# Reading a nanobody interface with an ABM domain protein

The target is an ABM domain-containing protein from Rhodopseudomonas: METDQARAIHLKLRCRGPDGQDLIDYLREAAPFYQELPGVTIRLLRNVERPGEFVEIVEYATREAFDADQIRIAEDQQMLKLLGRWRALLTDPPVVEHYEDISTSIG

The starting binder is a nanobody: EVQLVESGGGLVQAGGSLRLSCAASGSISSLSLKRWYRQAPGKQRELVASIPSSGSTKYVDSVKGRFTISRDNAENTLYLQMNSLKPEDTAVYYCWDFPLFYGGERYWGQGTQVTVSS

Backbone model:
């Protein structure tokens, strides 16, 4: 039985301000902190047709990393402060999608 | 908007069992972190049991082996099976739900009373 299923969270974002520079600046500062949790990797994708819209991807190498971050998001005081700043950069609540990585199913 | 409603509390003799349920009204991610807390008269609210979306459970030491937390993700329902109940388990039990949204809210139920008589 596979117990370490990798996961990803896609956060579809609409940013305040011109071209989303504040989000980029924020993640330059915050992503190193996010990635201090082992197994957490951040990617940022910009929509080429709709500037100011992004997908932030949080990748978790294992289920244990996902569970640990779920607890950190719920309880860690520095994470709570960072997420407040992050939300303030957005015009709308993010659209959140949760994925299992099933790449091993295709080879 | 999410509301959590507990049920299944009541009066039970020491050594007995109760099963608490917590139903969510509204849409909540199946990947939420869910918990039971309790508050005895004159005491602070304490964590009883926790279950993340992976199902990896955690319990306060005083209930290990007696209480079992579980979840039904299809019905978005949280359970607490309480066996071998003791008078010190008497408290208001609260369910708690944190959908995994960056910047999301934490939700509390209104509580259900559990009273264990000697």
């Amino acid at each position: 039985m596979e117990t370490d299923q990798a996961r990803a969270i896609h956060l579809k974002l609409r940013c305040r301000g011109p071209d989303g520079q504040d989000l980029i600046d924020y993640l330059r500062e915050a992503a190193p902190f996010y990635q201090e949790l082992p197994g957490v990797t951040i990617r940022l994708l910009r929509n080429v047709e709709r500037p100011g819209e992004f997908v932030e991807i949080v990748e978790y190498a294992t289920r244990e990393a996902f569970d640990a971050d779920q607890i950190r998001i719920a309880e860690d005081q520095q994470m709570l402060k960072l997420l407040g700043r992050w939300r303030a950069l957005l015009t709308d609540p993010p659209v959140v999608e949760h994925y299992e990585d099933i790449s091993t199913s295709i080879g | 908007e999410v509301q959590l409603v507990e049920s299944g509390g009541g009066l039970v003799q020491a050594g007995g069992s109760l099963r608490l349920s917590c139903a969510a009204s509204g849409s909540i991610s199946s990947l939420s972190l869910k918990r039971w807390y309790r508050q005895a008269p004159g005491k602070q609210r304490e964590l009883v049991a926790s279950i993340p979306s992976s199902g990896s459970t955690k319990y306060v030491d005083s209930v290990k082996g007696r209480f079992t937390i579980s979840r039904d993700n299809a019905e978005n329902t949280l359970y607490l099976q309480m066996n071998s109940l003791k008078p010190e388990d008497t408290a208001v039990y609260y369910c708690w739900d944190f959908p995994l949204f960056y910047g999301g809210e934490r939700y509390w139920g209104q509580g259900t009373q559990v009273t264990v008589s000697s």

The site spans the target's helical stretch from R63 to R87, neighboring strand residues such as I9, L11 and V96, and a loop carrying P93 and P94. The nanobody approaches with its three binding loops, CDR1 to CDR3, and is numbered sequentially rather than by an antibody scheme.

Every structure and every effect on binding here is calculated, not measured. Each mutant is compared with the parent, the best design so far. Changes are always in the binder.

## 1. Position 52

What follows from P to R at position 52, in CDR2?

Prediction: The calculation strongly disfavors it. The parent's P52 rests against target D67, whereas the mutant has no reliable placement. Arginine could in principle pair with aspartate, but may be too long for this spot.

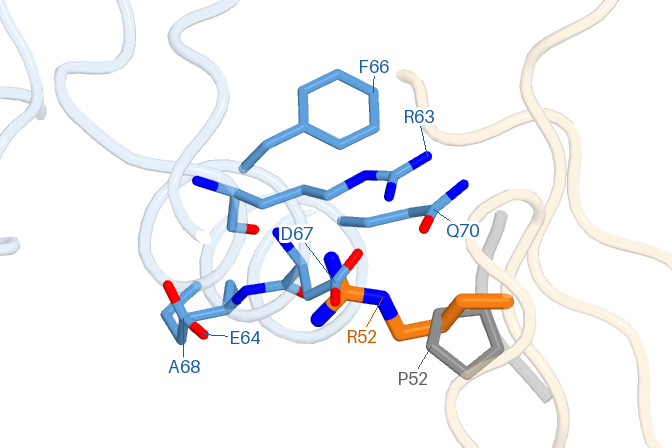
P to R at position 52, overlaid on the parent's pose near target D67 and Q70, with the old side chain gray, the new orange and target residues blue. Only one of the repeated predictions is pictured each time, with dashes for its possible hydrogen bonds; some don't hold up in repeat predictions, and the text doesn't count them.

## 2. Position 35

How does R to S at position 35, in CDR1, fare?

Prediction: This mutant is disfavored. Binder R35 forms a salt bridge with target E75, which short, neutral serine cannot reproduce. That loss is a likely cause, though the mutant's pose is uncertain.

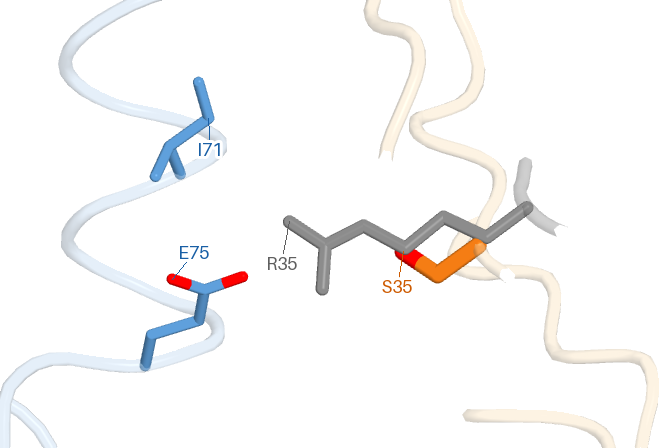
R to S at position 35, with target I71 and E75.

## 3. Position 101

What about F to L at position 101, in CDR3?

Prediction: The calculation sees little difference. Binder F101 lies against target V96, while leucine only grazes it. In this pose the ring seems to contribute little.

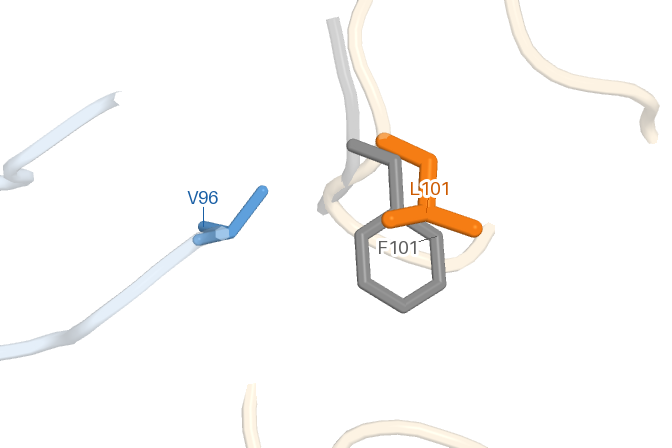
F to L at position 101, with target V96.

## 4. Position 33

What does L to Q at position 33, in CDR1, do?

Prediction: It is disfavored by the calculation. Binder L33 leans on target Q70, and the mutant cannot be placed with confidence. A polar amide may be a poor substitute for leucine's nonpolar surface.

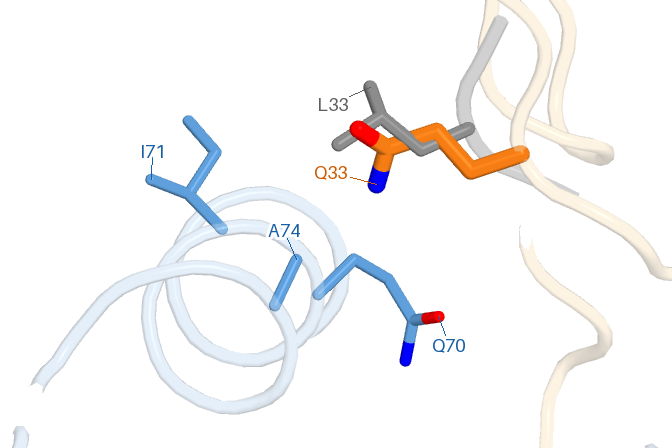
L to Q at position 33, with target Q70, I71 and A74.

## 5. Position 102

How does Y to Q at position 102, in CDR3, compare?

Prediction: The calculation favors it, and it becomes the parent. Binder Y102 sits among target L11, V58, I73, L83 and W86 and hydrogen-bonds to D69; glutamine merely brushes R87, P94 and V96.

However, the pose shifts. Binder F101 now reaches target L11, binder S54 meets F66, and binder S56 hydrogen-bonds to D67. Removing the bulky ring may let the whole nanobody settle better.

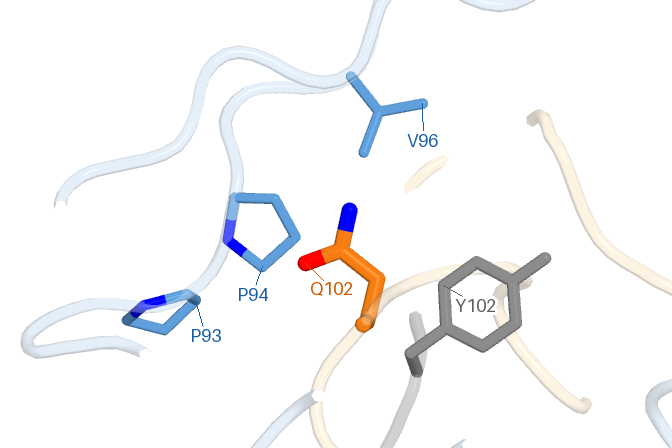
Y to Q at position 102, with the old binder overlaid on the new pose near target P93, P94 and V96.

## 6. Position 35

What happens with R to K at position 35?

Prediction: The two come out about level. Lysine preserves the salt bridge to target E75, suggesting that either long, positive side chain serves.

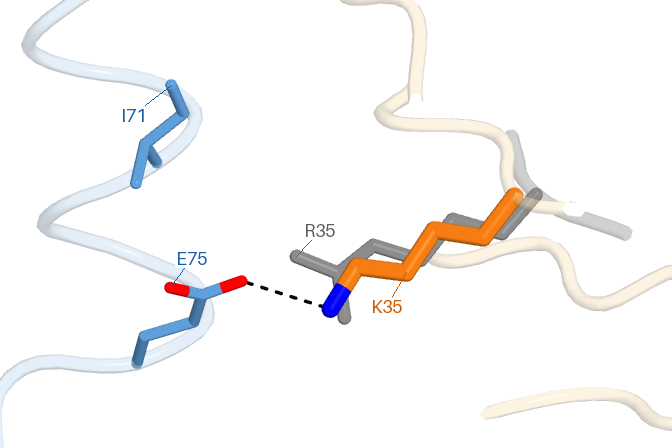
R to K at position 35, with target I71 and E75.

## 7. Position 104

What is the effect of G to A at position 104, in CDR3?

Prediction: Alanine is favored and carried forward. Both residues only skim target R87, so contacts do not explain the gain. Alanine's more restricted backbone might steady the loop.

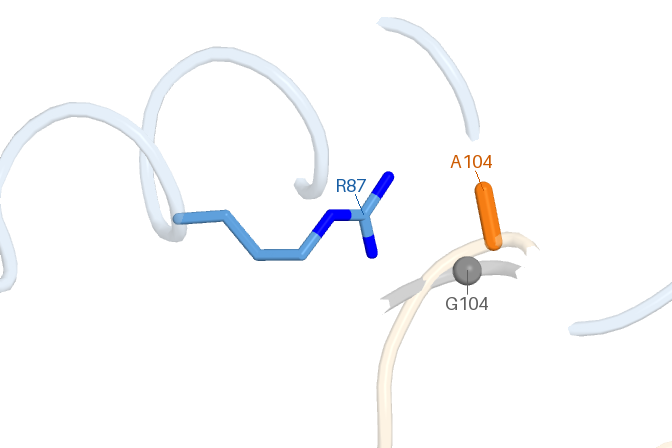
G to A at position 104, with target R87.

## 8. Position 52

How does P to T at position 52 fare?

Prediction: This change is favored, giving a new parent. Threonine keeps proline's contact with target D67, adds a hydrogen bond to it and touches Q70. A compact side chain with a hydroxyl seems to fit where arginine does not.

Elsewhere, binder S54 gains a hydrogen bond to target R63 but loses a backbone one to D67. Binder F98 and F101 pick up target L80 and F66 respectively, while binder L31 leaves I9 and F66.

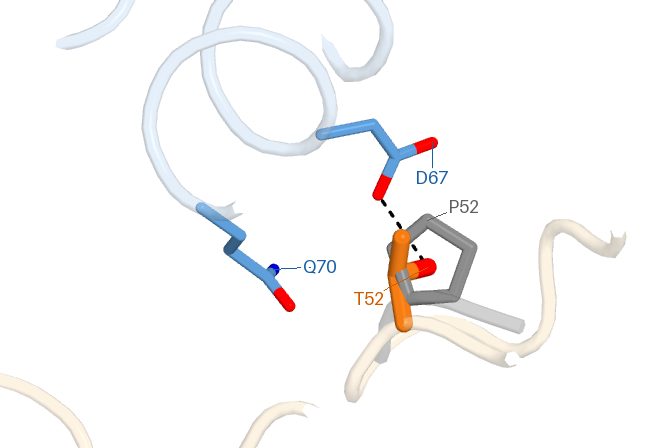
P to T at position 52, with target D67 and Q70.

## 9. Position 101

What does F to Y at position 101 do?

Prediction: The calculation is indifferent, so F stays. Binder F101 now nestles among target I9, L11, Y60, F66, I73 and V96. Tyrosine keeps most of this packing, loses F66 and hydrogen-bonds to Y60, apparently an even trade.

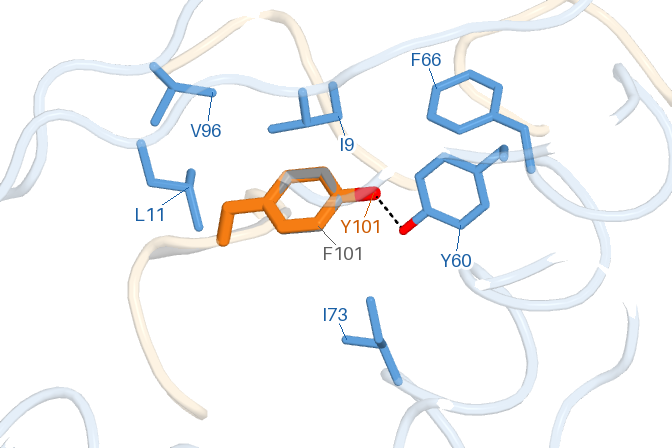
F to Y at position 101, with target I9, L11, Y60, F66, I73 and V96.

## 10. Position 53

What follows from S to D at position 53, in CDR2?

Prediction: Aspartate is disfavored. Binder S53 hydrogen-bonds to target Q70 through both backbone and side chain; aspartate retains only the backbone bond. Binder S54 also loses a hydrogen bond to target R63. Negative charge may be unwelcome near a helix that carries D67.

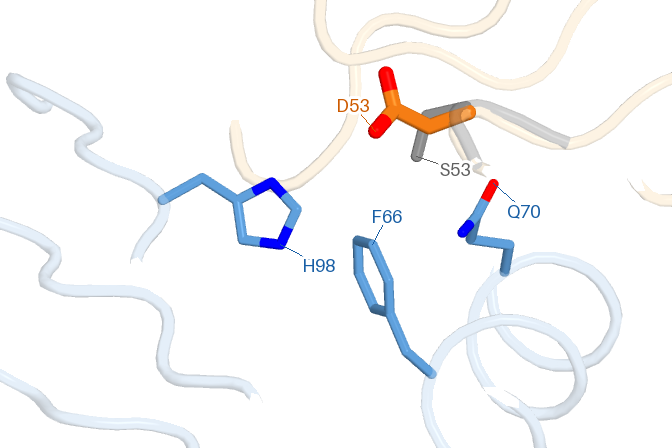
S to D at position 53, with target F66, Q70 and H98.

## 11. Position 50

How does S to Y at position 50, in CDR2, compare?

Prediction: The calculation disfavors this mutant. Serine hardly reaches target I71, while tyrosine presses against it. Binder S56 gains a hydrogen bond to target D67, but binder F98 loses L80. The ring may nudge the binder out of its better seating.

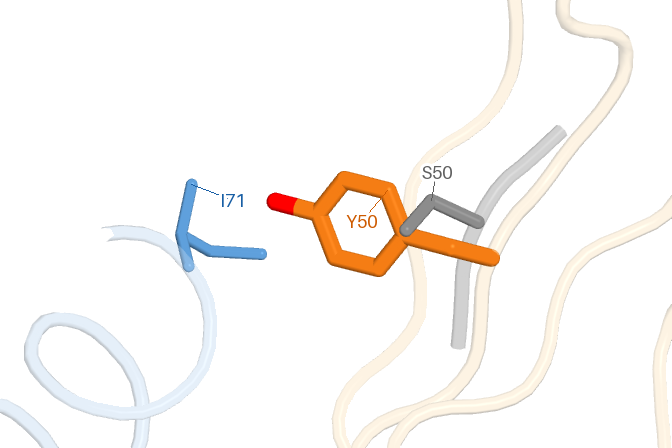
S to Y at position 50, with target I71.

## 12. Position 56

What about S to N at position 56, in CDR2?

Prediction: Neither residue is preferred. Serine lies at the fringe of target R63 and D67. Asparagine makes firmer contact with D67, which seems to add little.

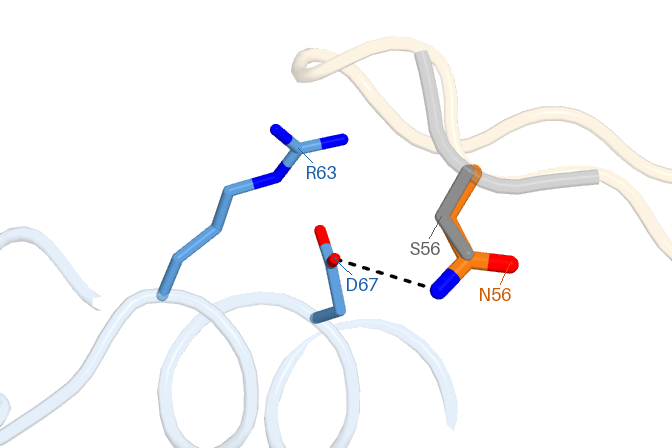
S to N at position 56, with target R63 and D67.

## 13. Position 35

What happens with R to G at position 35?

Prediction: Glycine is disfavored by the calculation. It gives up arginine's packing and salt bridge with target E75 and makes no lasting contact. A new hydrogen bond from binder R106 to the backbone of target A74 does not compensate. Alongside serine and lysine, this points to a need for positive charge.

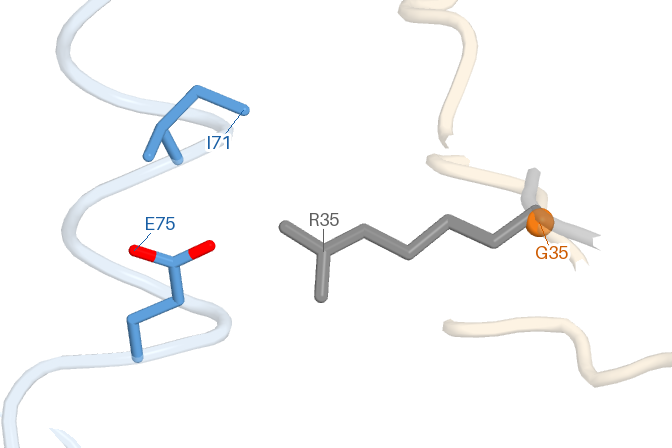
R to G at position 35, with target I71 and E75.

## 14. Position 98

How does F to L at position 98, in CDR3, fare?

Prediction: The calculation favors leucine, and this mutant becomes the parent. Binder F98 contacts target I73, A74 and L80; leucine keeps only I73 and A74. The contacts offer no clear reason, though a smaller hydrophobic group may fit the helix more comfortably.

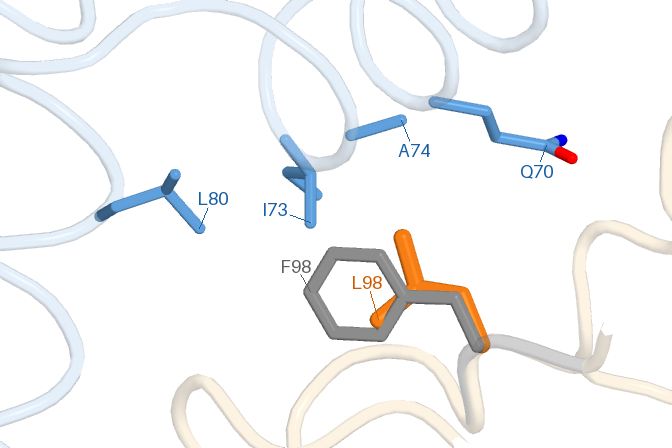
F to L at position 98, with target Q70, I73, A74 and L80.

## 15. Position 54

What is the effect of S to Y at position 54, in CDR2?

Prediction: It is disfavored. Binder S54 hydrogen-bonds to target R63 and D67, including a backbone bond to R63. Tyrosine loses these, instead lying against R7, R63, F66 and H98 and hydrogen-bonding to R7 and H98. Binder F101 also gains target I73. Serine's close bonds to the helix appear to be worth more than this wider reach.

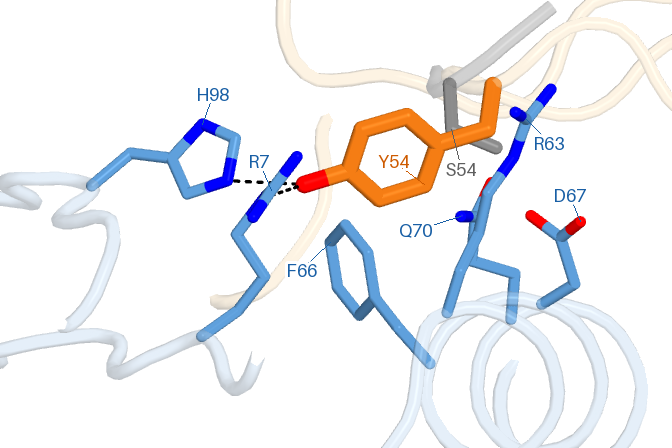
S to Y at position 54, with target R7, R63, F66, D67 and H98.

## 16. Position 56

What does S to G at position 56 do?

Prediction: The result is essentially unchanged. Glycine, like serine, scarcely meets target R63 and D67, although binder S54 drops a hydrogen bond to R63. As with asparagine, the side chain here seems to matter little.

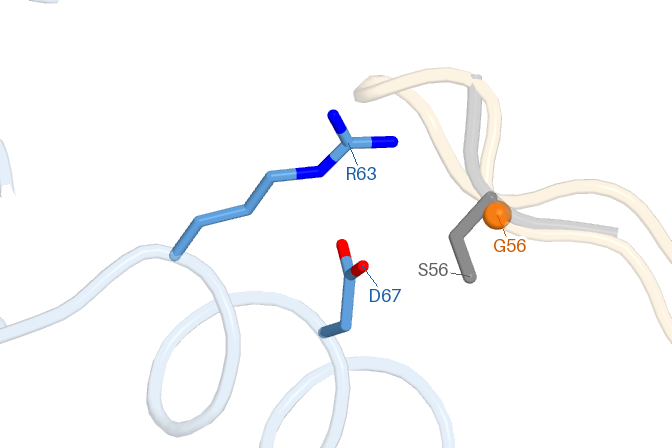
S to G at position 56, with target R63 and D67.

## 17. Position 53

How does S to Y at position 53 compare?

Prediction: The calculation rates them about equal. Tyrosine keeps the backbone bond to target Q70, loses the side-chain bond and settles against F66 and H98. Binder S54 again loses a bond to target R63. Aspartate suffers the same losses, so either the ring's packing compensates or aspartate's charge is the real cost.

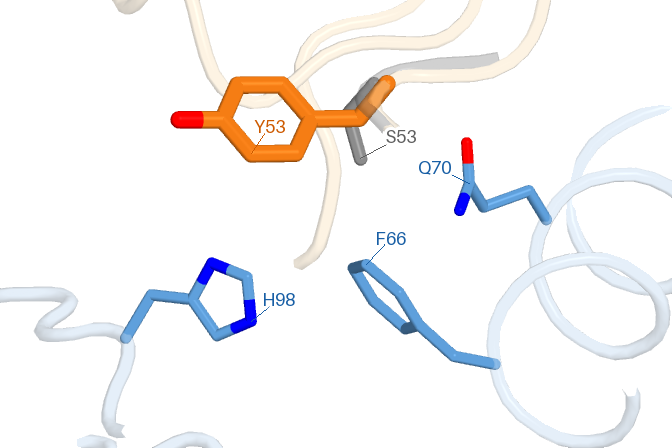
S to Y at position 53, with target F66, Q70 and H98.

## 18. Position 101

What follows from F to E at position 101?

Prediction: Glutamate is strongly disfavored by the calculation. Of phenylalanine's contacts with target I9, L11, Y60, F66 and V96, only V96 remains. Binder L100 moves from target I73 to I9 and F66, binder T52 loses Q70, and binder Q102 loses P94, although binder S56 gains a bond to D67. This hydrophobic patch probably cannot accommodate a charge.

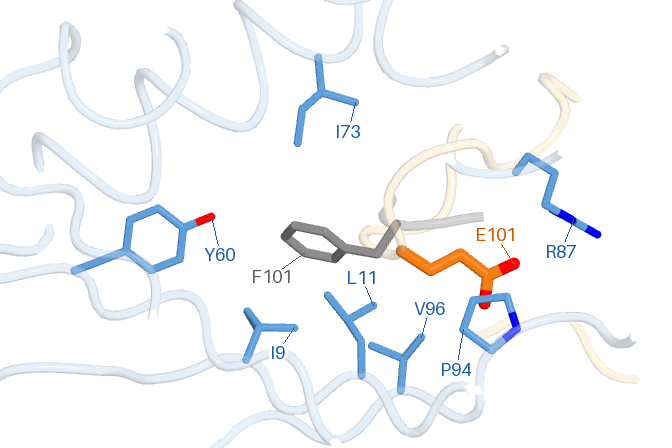
F to E at position 101, with target I9, L11, Y60 and V96.

## What this target wants

The best design overall is: EVQLVESGGGLVQAGGSLRLSCAASGSISSLSLKRWYRQAPGKQRELVASITSSGSTKYVDSVKGRFTISRDNAENTLYLQMNSLKPEDTAVYYCWDLPLFQGAERYWGQGTQVTVSS

It carries P to T at position 52, F to L at position 98, Y to Q at position 102 and G to A at position 104. The calculation strongly favors it over the start and models its interface with confidence.

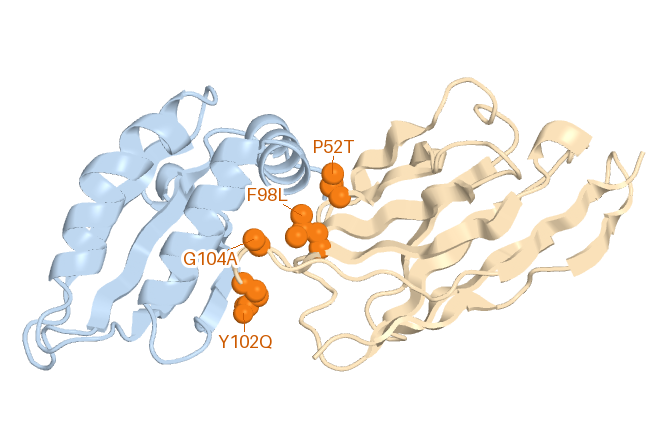
The final complex, with the target pale blue, the binder pale orange and the changed side chains as orange spheres.

Along the target's helix, the predictions favor R or K at binder position 35 opposite E75, and small hydroxyl side chains at 52 and 54 for D67 and R63. Binder position 53 holds Q70 through its backbone and accepts S or Y, while 56 is permissive.

For nonpolar packing, they favor an uncharged ring at binder position 101 against target I9, L11, Y60, F66 and V96; leucine there is tested only in the earlier pose. Binder leucines at 33, 98 and 100 cover the helix from Q70 to A74. Binder Q102 and A104 finish against target P94 and L80 respectively.

In the binder, the predictions argue against negative charge at 53 or 101, losing the positive charge at 35, glutamine at 33, and bulky side chains at 50, 52, 54 or 102, even where that bulk makes more contacts.